The target is the bacterial RNA-binding protein KhpA.

Target sequence: MTQTVQATLEKLVKALVEHPEEVVITPIEGDGTVVFEVQVNPEDSGKIIGKKGRTINALRTIIRSSANTGTKKVIMELVG

Starting minibinder sequence: SPEEAKEALFVQADVAAEVKKNDLNLSEDEILALIEERFRKKYGRPVTPEQKAINRVFVERFVAVFRADQ

Modelled complex:
């Protein structure tokens, strides 16, 4: 579950940025929650956030849809 | 390209929310077709090969989790 979501998120984030080799996703598992901390090149942060947050919200929607079917709550955070 | 990926992502997110909200029982192929139909309506052109590949990554993950929860 966590590895599959992480792999999907990694592929999506890498497709959105100019520096895919600098994308790092760190899963932090808690009691009932998994937080995916996403690191990107600073020049790419705006590409992940998008105008009015539309891109990062789309990513969050996809992650919530794939994980909220009876498993842990999944959260995505852009760090840095 | 990052722009093509962003376009695909927006349509994927819209479809994911619709399928989950309405509890639609669609196959992988039906969801993929819906995404491509919505993309064509929104952008006035078919998906590119790169966008089709990105859509497949989404559909395989989305459907696998949804079916496992039945």
């Amino acid at each position: 579950m966590t590895q599959t979501v992480q792999a999907t998120l990694e592929k999506l984030v890498k497709a959105l940025v100019e520096h895919p080799e600098e994308v790092v996703i760190t899963p932090i598992e808690g009691d009932g929650t998994v937080v995916f901390e996403v690191q990107v090149n600073p020049e790419d942060s705006g590409k992940i956030i998008g105008k009015k947050g539309r891109t990062i919200n789309a990513l969050r929607t996809i992650i919530r849809s794939s994980a909220n079917t009876g498993t842990k709550k999944v959260i995505m955070e852009l760090v840095g | 390209s990052p722009e093509e990926a962003k376009e695909a992502l927006f349509v994927q997110a819209d479809v994911a929310a619709e399928v989950k909200k309405n509890d639609l029982n669609l196959s992988e192929d039906e969801i993929l077709a819906l995404i491509e139909e919505r993309f064509r309506k929104k952008y006035g052109r078919p998906v590119t090969p790169e966008q089709k590949a990105i859509n497949r990554v989404f559909v395989e993950r989305f459907v696998a989790v949804f079916r496992a929860d039945q």

All structures and changes in binding described here were predicted by computation, and none was measured.

## Round 1: A17L

Ala17, in the binder's first helix, only grazed the target's Thr61 and Ser65. With leucine in its place, the variant scored below the starting design and was set aside. It could not be placed reliably on the target, so no contacts were available to explain the drop.

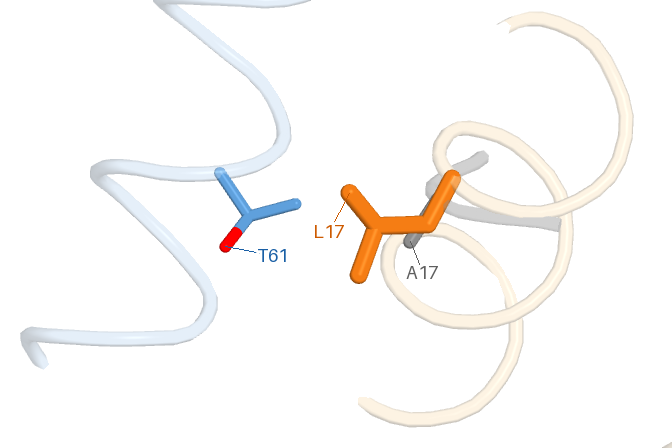
A17L beside target Thr61, with the old side chain in gray, the new one in orange and the target in blue. Dashes in these pictures mark polar contacts in a single prediction; the discussion ignores those that don't recur across predictions.

## Round 2: P2L

Leucine replaced Pro2, which lay against target Leu16 at the start of the binder's first helix. Computed binding went down, and proline stayed. The variant's position on the target was uncertain, leaving the cause unclear.

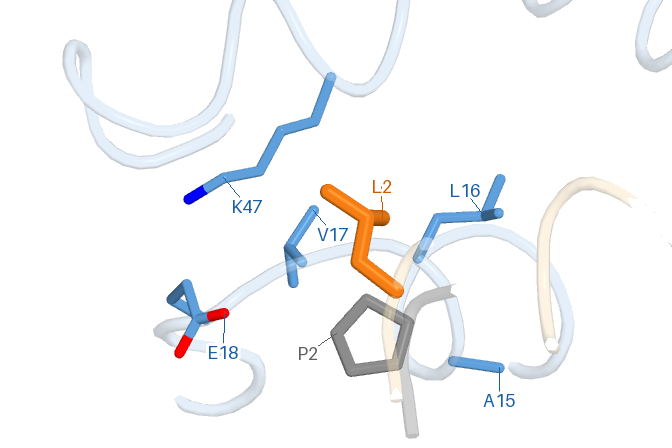
P2L with target Ala15, Leu16, Val17, Glu18 and Lys47.

## Round 3: S1M and A5E

Ser1, at the binder's tip, became methionine, and Ala5, in the first helix, became glutamate. The serine had brushed target Ala15, while the alanine had packed against it. The pair was predicted to be deleterious and was dropped.

No dependable model of the complex emerged. A charged glutamate may have been a poor partner for the methyl group of target Ala15, but neither replacement was tried alone.

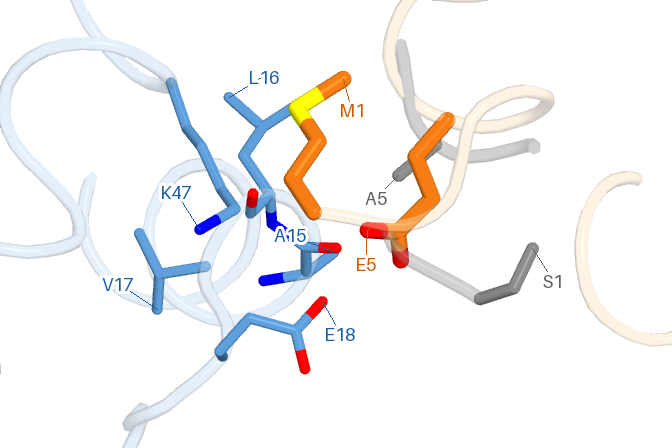
S1M and A5E laid onto the earlier design's pose, near target Ala15, Leu16 and Glu18.

## Round 4: L9H

Histidine replaced Leu9, a first-helix residue nestled among the target's Leu12, Leu16, Ala58, Leu59 and Ile62. This was predicted to weaken binding, so the starting sequence remained the best design so far. Although the variant had no trustworthy placement, a polar ring would probably find little to hydrogen-bond with in so hydrophobic a patch.

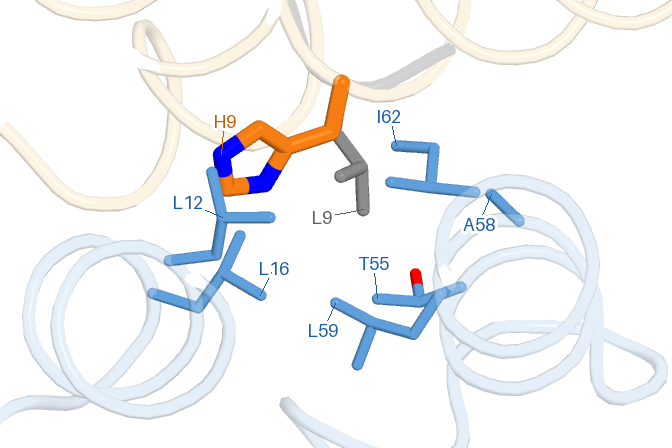
L9H laid onto the earlier design's pose, among target Leu12, Leu16, Ala58, Leu59 and Ile62.

## Round 5: A17L and D69Q

A17L was paired with a replacement of Asp69, in the binder's third helix, by glutamine. Ala17 had made only light contact with target Thr61 and Ser65, as had Asp69 with target Thr69. The variant scored far above the starting design and became the best design so far.

Leu17 packed against target Thr61, Gln69 hydrogen-bonded to target Thr69, and binder Gln12 gained contact with target Ile62. Since A17L alone had lowered computed binding, D69Q appears to have made the difference, though whether it needed the leucine was not tested. Glutamine is longer than aspartate, is uncharged and can donate hydrogen bonds, which may have suited this target loop.

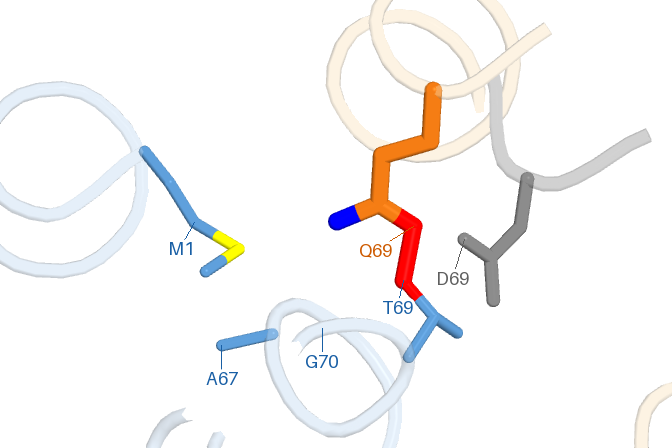
D69Q with target Met1, Ala67, Thr69 and Gly70.

## Round 6: I54F

Ile54, in the binder's third helix, rested on target Ala15. Its replacement by phenylalanine was predicted to be neutral and was not kept.

The ring reached target Leu12 as well as Ala15. Binder Arg61 gained a hydrogen bond to target Thr8, binder Phe62 met target Ser66, and Gln69 moved its hydrogen bond from target Thr69 to the backbone of that serine. Meanwhile, binder Gln12 and Leu17 lost their packing, so gains and losses may have cancelled.

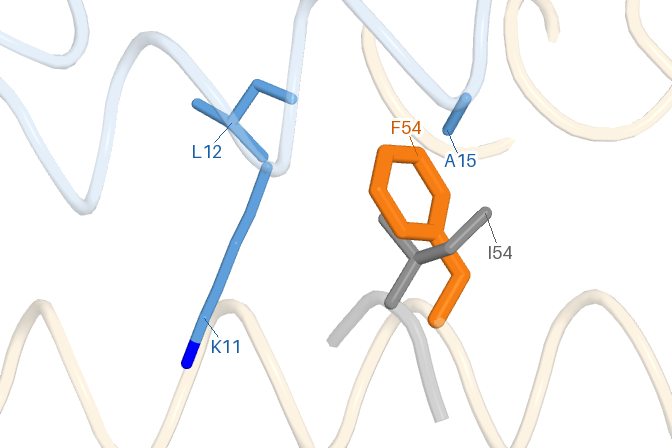
I54F with target Lys11, Leu12 and Ala15.

## Round 7: L9V

Valine replaced binder Leu9, which in the best design so far touched target Leu12, Ala58, Leu59 and Ile62. Computed binding fell sharply, and leucine was retained.

The complex could not be modelled with confidence. Valine is hydrophobic but shorter than leucine, and its branching next to the backbone is less favorable in a helix. Either poor reach or a less stable helix could have contributed.

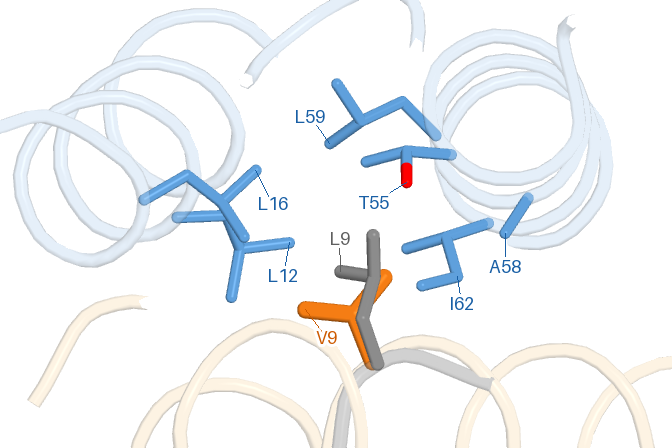
L9V laid onto the earlier design's pose, among target Leu12, Leu16, Ala58, Leu59 and Ile62.

## Round 8: L9S

The same leucine, seated in the target's hydrophobic patch, was changed to serine. The variant scored far below the best design so far and was discarded. It too lacked a reliable placement. A small polar side chain would presumably leave the patch unfilled, and together with histidine and valine it suggested that both leucine's shape and its nonpolar character mattered.

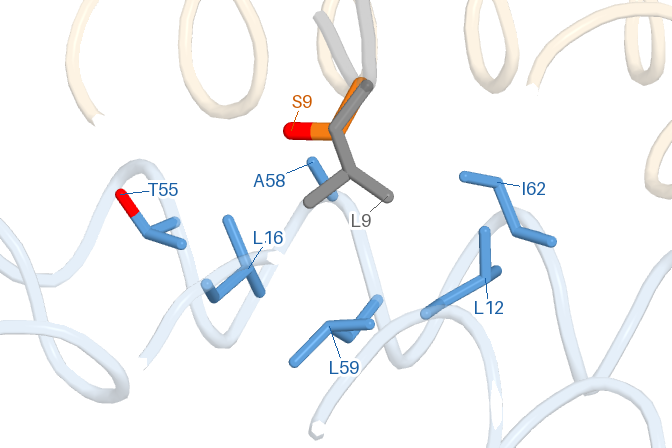
L9S laid onto the earlier design's pose, among target Leu12, Leu16, Ala58, Leu59 and Ile62.

## Round 9: Q69W

Tryptophan replaced binder Gln69, the hydrogen-bond partner of target Thr69. The replacement was predicted to be strongly deleterious, and glutamine stayed.

Trp69 lay against target Met1, Val5, Ala67, Asn68, Lys72 and Val74, and binder Val65 reached target Thr4 and Val5. However, the hydrogen bond disappeared, along with the packing of binder Gln12 and Leu17. Accommodating the bulky ring may have disturbed the fit elsewhere, a reminder that a broader local contact need not improve a design.

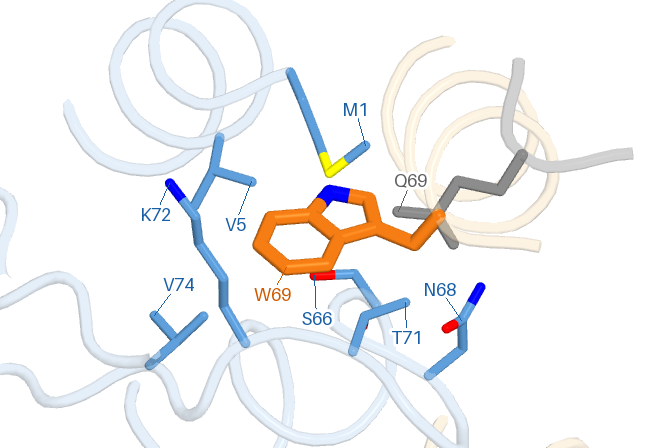
Q69W with the old binder laid onto the new pose, near target Met1, Val5, Asn68, Lys72 and Val74.

## Round 10: R61G

Arg61, in the binder's third helix, leaned on target Thr8 and was replaced by glycine. Computed binding went up, making this the best design so far.

Gly61 only skimmed target Thr4 and Thr8. Elsewhere, binder Lys20 hydrogen-bonded to the backbone of target Arg64, and binder Ile54 and Phe62 gained packing against target Leu12 and Ser66, respectively. Binder Gln12 lost its contact with target Ile62, and Gln69 its bond to target Thr69. Glycine usually destabilizes a helix, but removing the long, charged arginine may have let neighboring residues settle more closely.

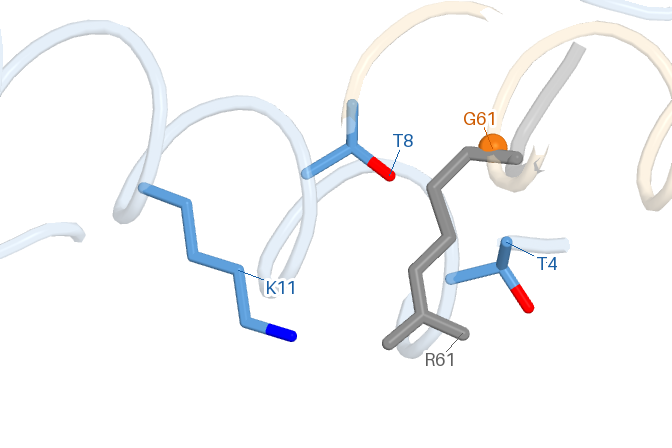
R61G with target Thr4, Thr8 and Lys11.

## Round 11: P2L

Binder Pro2, still against target Leu16, was again replaced by leucine. This time the variant scored about level with the best design so far, and it was not carried forward.

Leu2 touched target Leu16, Val17 and Lys47, while binder Gln69 met target Met1 and hydrogen-bonded to the backbone of target Ser66. These additions brought no clear predicted benefit. The contrast with round 2 suggests that a replacement's effect depends on the rest of the sequence.

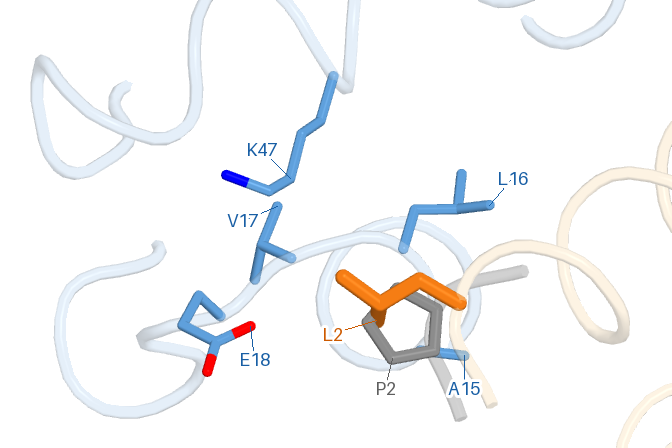
P2L beside target Ala15, Leu16, Val17, Glu18 and Lys47.

## Round 12: K20I

Isoleucine replaced Lys20, a first-helix residue that lay along target Ser65 and hydrogen-bonded to the backbone of target Arg64. This was predicted to weaken binding greatly, so lysine was kept.

The binder adopted a different pose, with Ile20 against target Thr55 and Ala58. A branched hydrophobic side chain may have fitted poorly at the original polar site, or favored a competing arrangement.

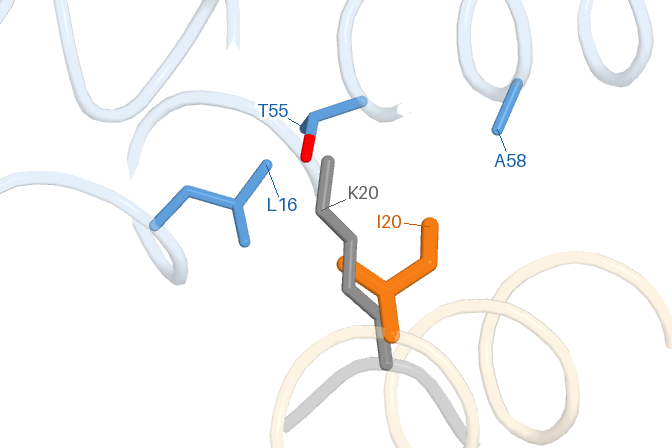
K20I with the old binder laid onto the new pose, near target Leu16, Thr55 and Ala58.

## Round 13: F66S

Phe66, in the binder's third helix, made only glancing contact with target Ser65 and Ser66. Replacing it with serine was predicted to be beneficial, and the variant became the best design so far.

The new serine just brushed target Ser66, and binder Lys20 lost its hydrogen bond to target Arg64, so these contacts did not explain the gain. Possibly a small polar residue was better suited than a large ring with little target surface to cover.

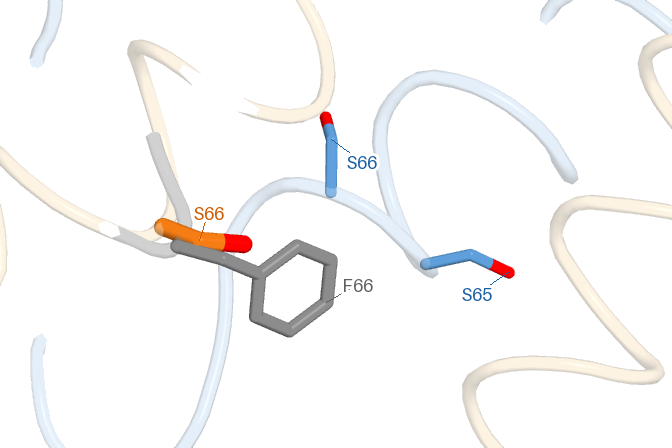
F66S on the binder, with the target's Ser65 and Ser66.

## Round 14: Q69M

By now, binder Gln69 packed against target Met1 and Ala67 and hydrogen-bonded to target Thr71 and the backbone of target Asn68. Changing it to methionine left computed binding about the same, and glutamine was retained.

Met69 kept the packing without the hydrogen bonds. Given the results with aspartate and tryptophan, a flexible, uncharged side chain of moderate size may have mattered more here than hydrogen bonding.

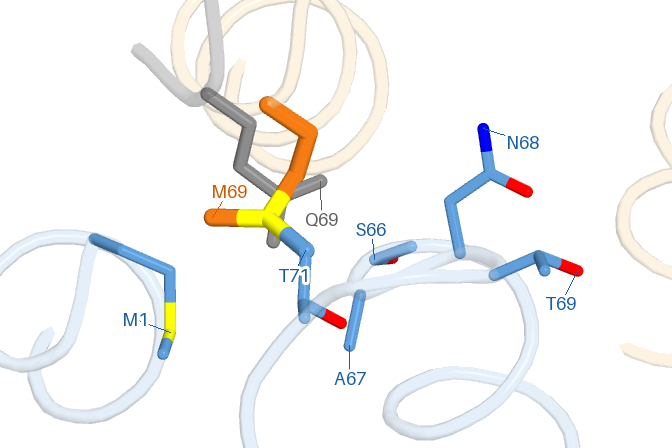
Q69M with target Met1, Ala67, Asn68, Thr69 and Thr71.

## Round 15: K20A

Binder Lys20, now resting only on target Ser65, was shortened to alanine. The replacement was predicted to be neutral and was not adopted.

Ala20 preserved that contact. Binder Ile54 shifted from target Leu12 and Ala15 to Lys11, binder Phe58 reached target Leu12, and the backbones of binder Ser66 and target Ser66 formed a hydrogen bond. Lysine's charge seemed dispensable in this design, hinting that isoleucine's shape or greater hydrophobicity had been the trouble in round 12.

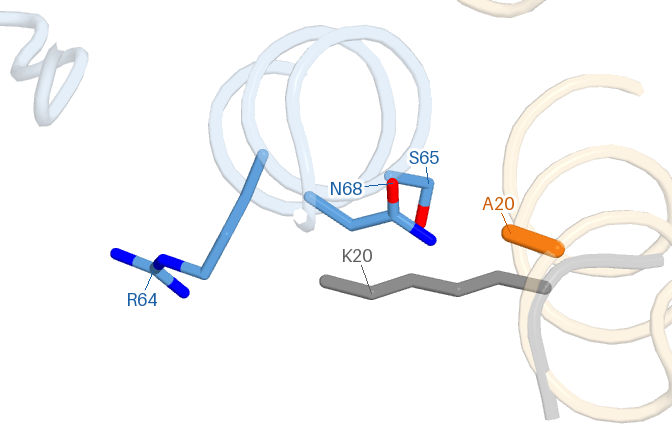
K20A with target Arg64, Ser65 and Asn68.

## Round 16: F62W

Tryptophan replaced Phe62, which sat against target Ser65 and Ser66 from the binder's third helix. Predicted binding hardly changed, and phenylalanine stayed.

Trp62 kept those contacts, added packing against target Ile62, and hydrogen-bonded to that residue's backbone and to target Ser65. Binder Ala5 and Leu17 gained contact with target Leu16 and Thr61, respectively, and binder Lys20 bonded to the backbone of target Ser65. The new hydrogen bonds may merely have repaid the cost of taking polar groups out of water.

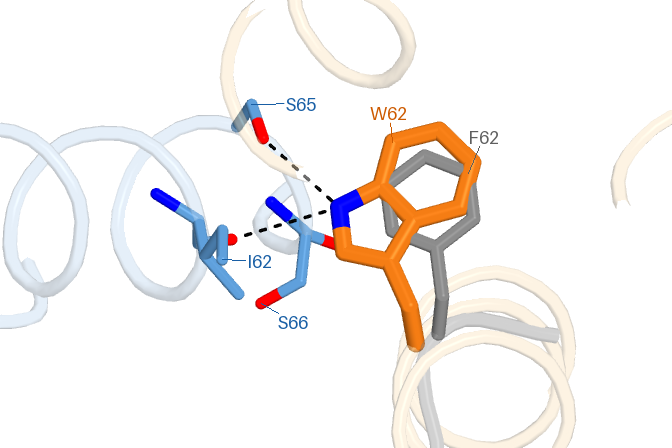
F62W with target Ile62, Ser65 and Ser66.

## Round 17: L17H

Binder Leu17, at this stage only lightly touching target Thr61 and Ser65, was replaced by histidine. The variant scored on a par with the best design so far and was not kept. His17 made the same faint contacts, suggesting that this peripheral position could tolerate a polar ring.

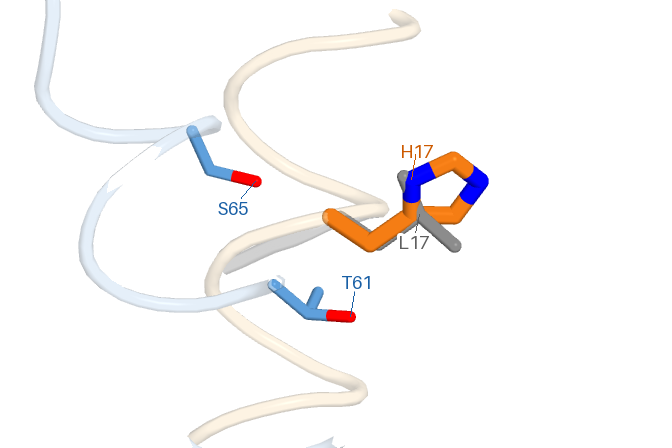
L17H with target Thr61 and Ser65.

## The best design and what the predictions favor

The best design overall came from round 13. It carried A17L, R61G, F66S and D69Q, scored far above the starting design, and had a confidently predicted interface.

Final sequence: SPEEAKEALFVQADVALEVKKNDLNLSEDEILALIEERFRKKYGRPVTPEQKAINRVFVEGFVAVSRAQQ

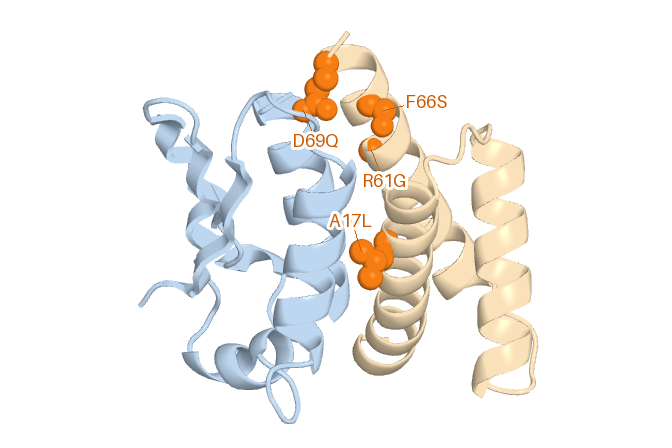
The whole final complex, with the target in pale blue, the binder in pale orange and the side chains that differ from the start as orange spheres.

The predictions favor a binder that covers KhpA's hydrophobic helical surface with well-fitting nonpolar side chains. The clearest preference was for leucine at binder position 9, against target Leu16, Ala58, Leu59 and Ile62. Along the same helix, Pro2 and Ala5 met target Leu16 and Ala15, Phe10 covered target Arg54 and Ala58, and Ala13 fitted against target Ala58, Thr61 and Ile62.

From the binder's third helix, Ile54 touched target Leu12 and Ala15, Val57 met target Lys11, and Phe58 met target Ile62. Phe62 lay over target Ser65 and Ser66, and Val65 against target Thr4, Val5, Ser66 and Ala67. Position 54 also accepted phenylalanine and position 62 tryptophan. Positions 10, 13, 57, 58 and 65 were never varied, so their roles rest on modelled contacts alone.

Elsewhere on the binder, the predictions favor glutamine or methionine at 69, glycine over arginine at 61, and serine over phenylalanine at 66. They tolerate leucine or histidine at 17 and lysine or alanine at 20. They disfavor shorter or polar residues at 9, isoleucine at 20, aspartate or tryptophan at 69, and the pairing of Met1 with Glu5. Larger side chains that added contacts repeatedly failed to raise computed binding, so the fit of the whole interface appears to be the better guide.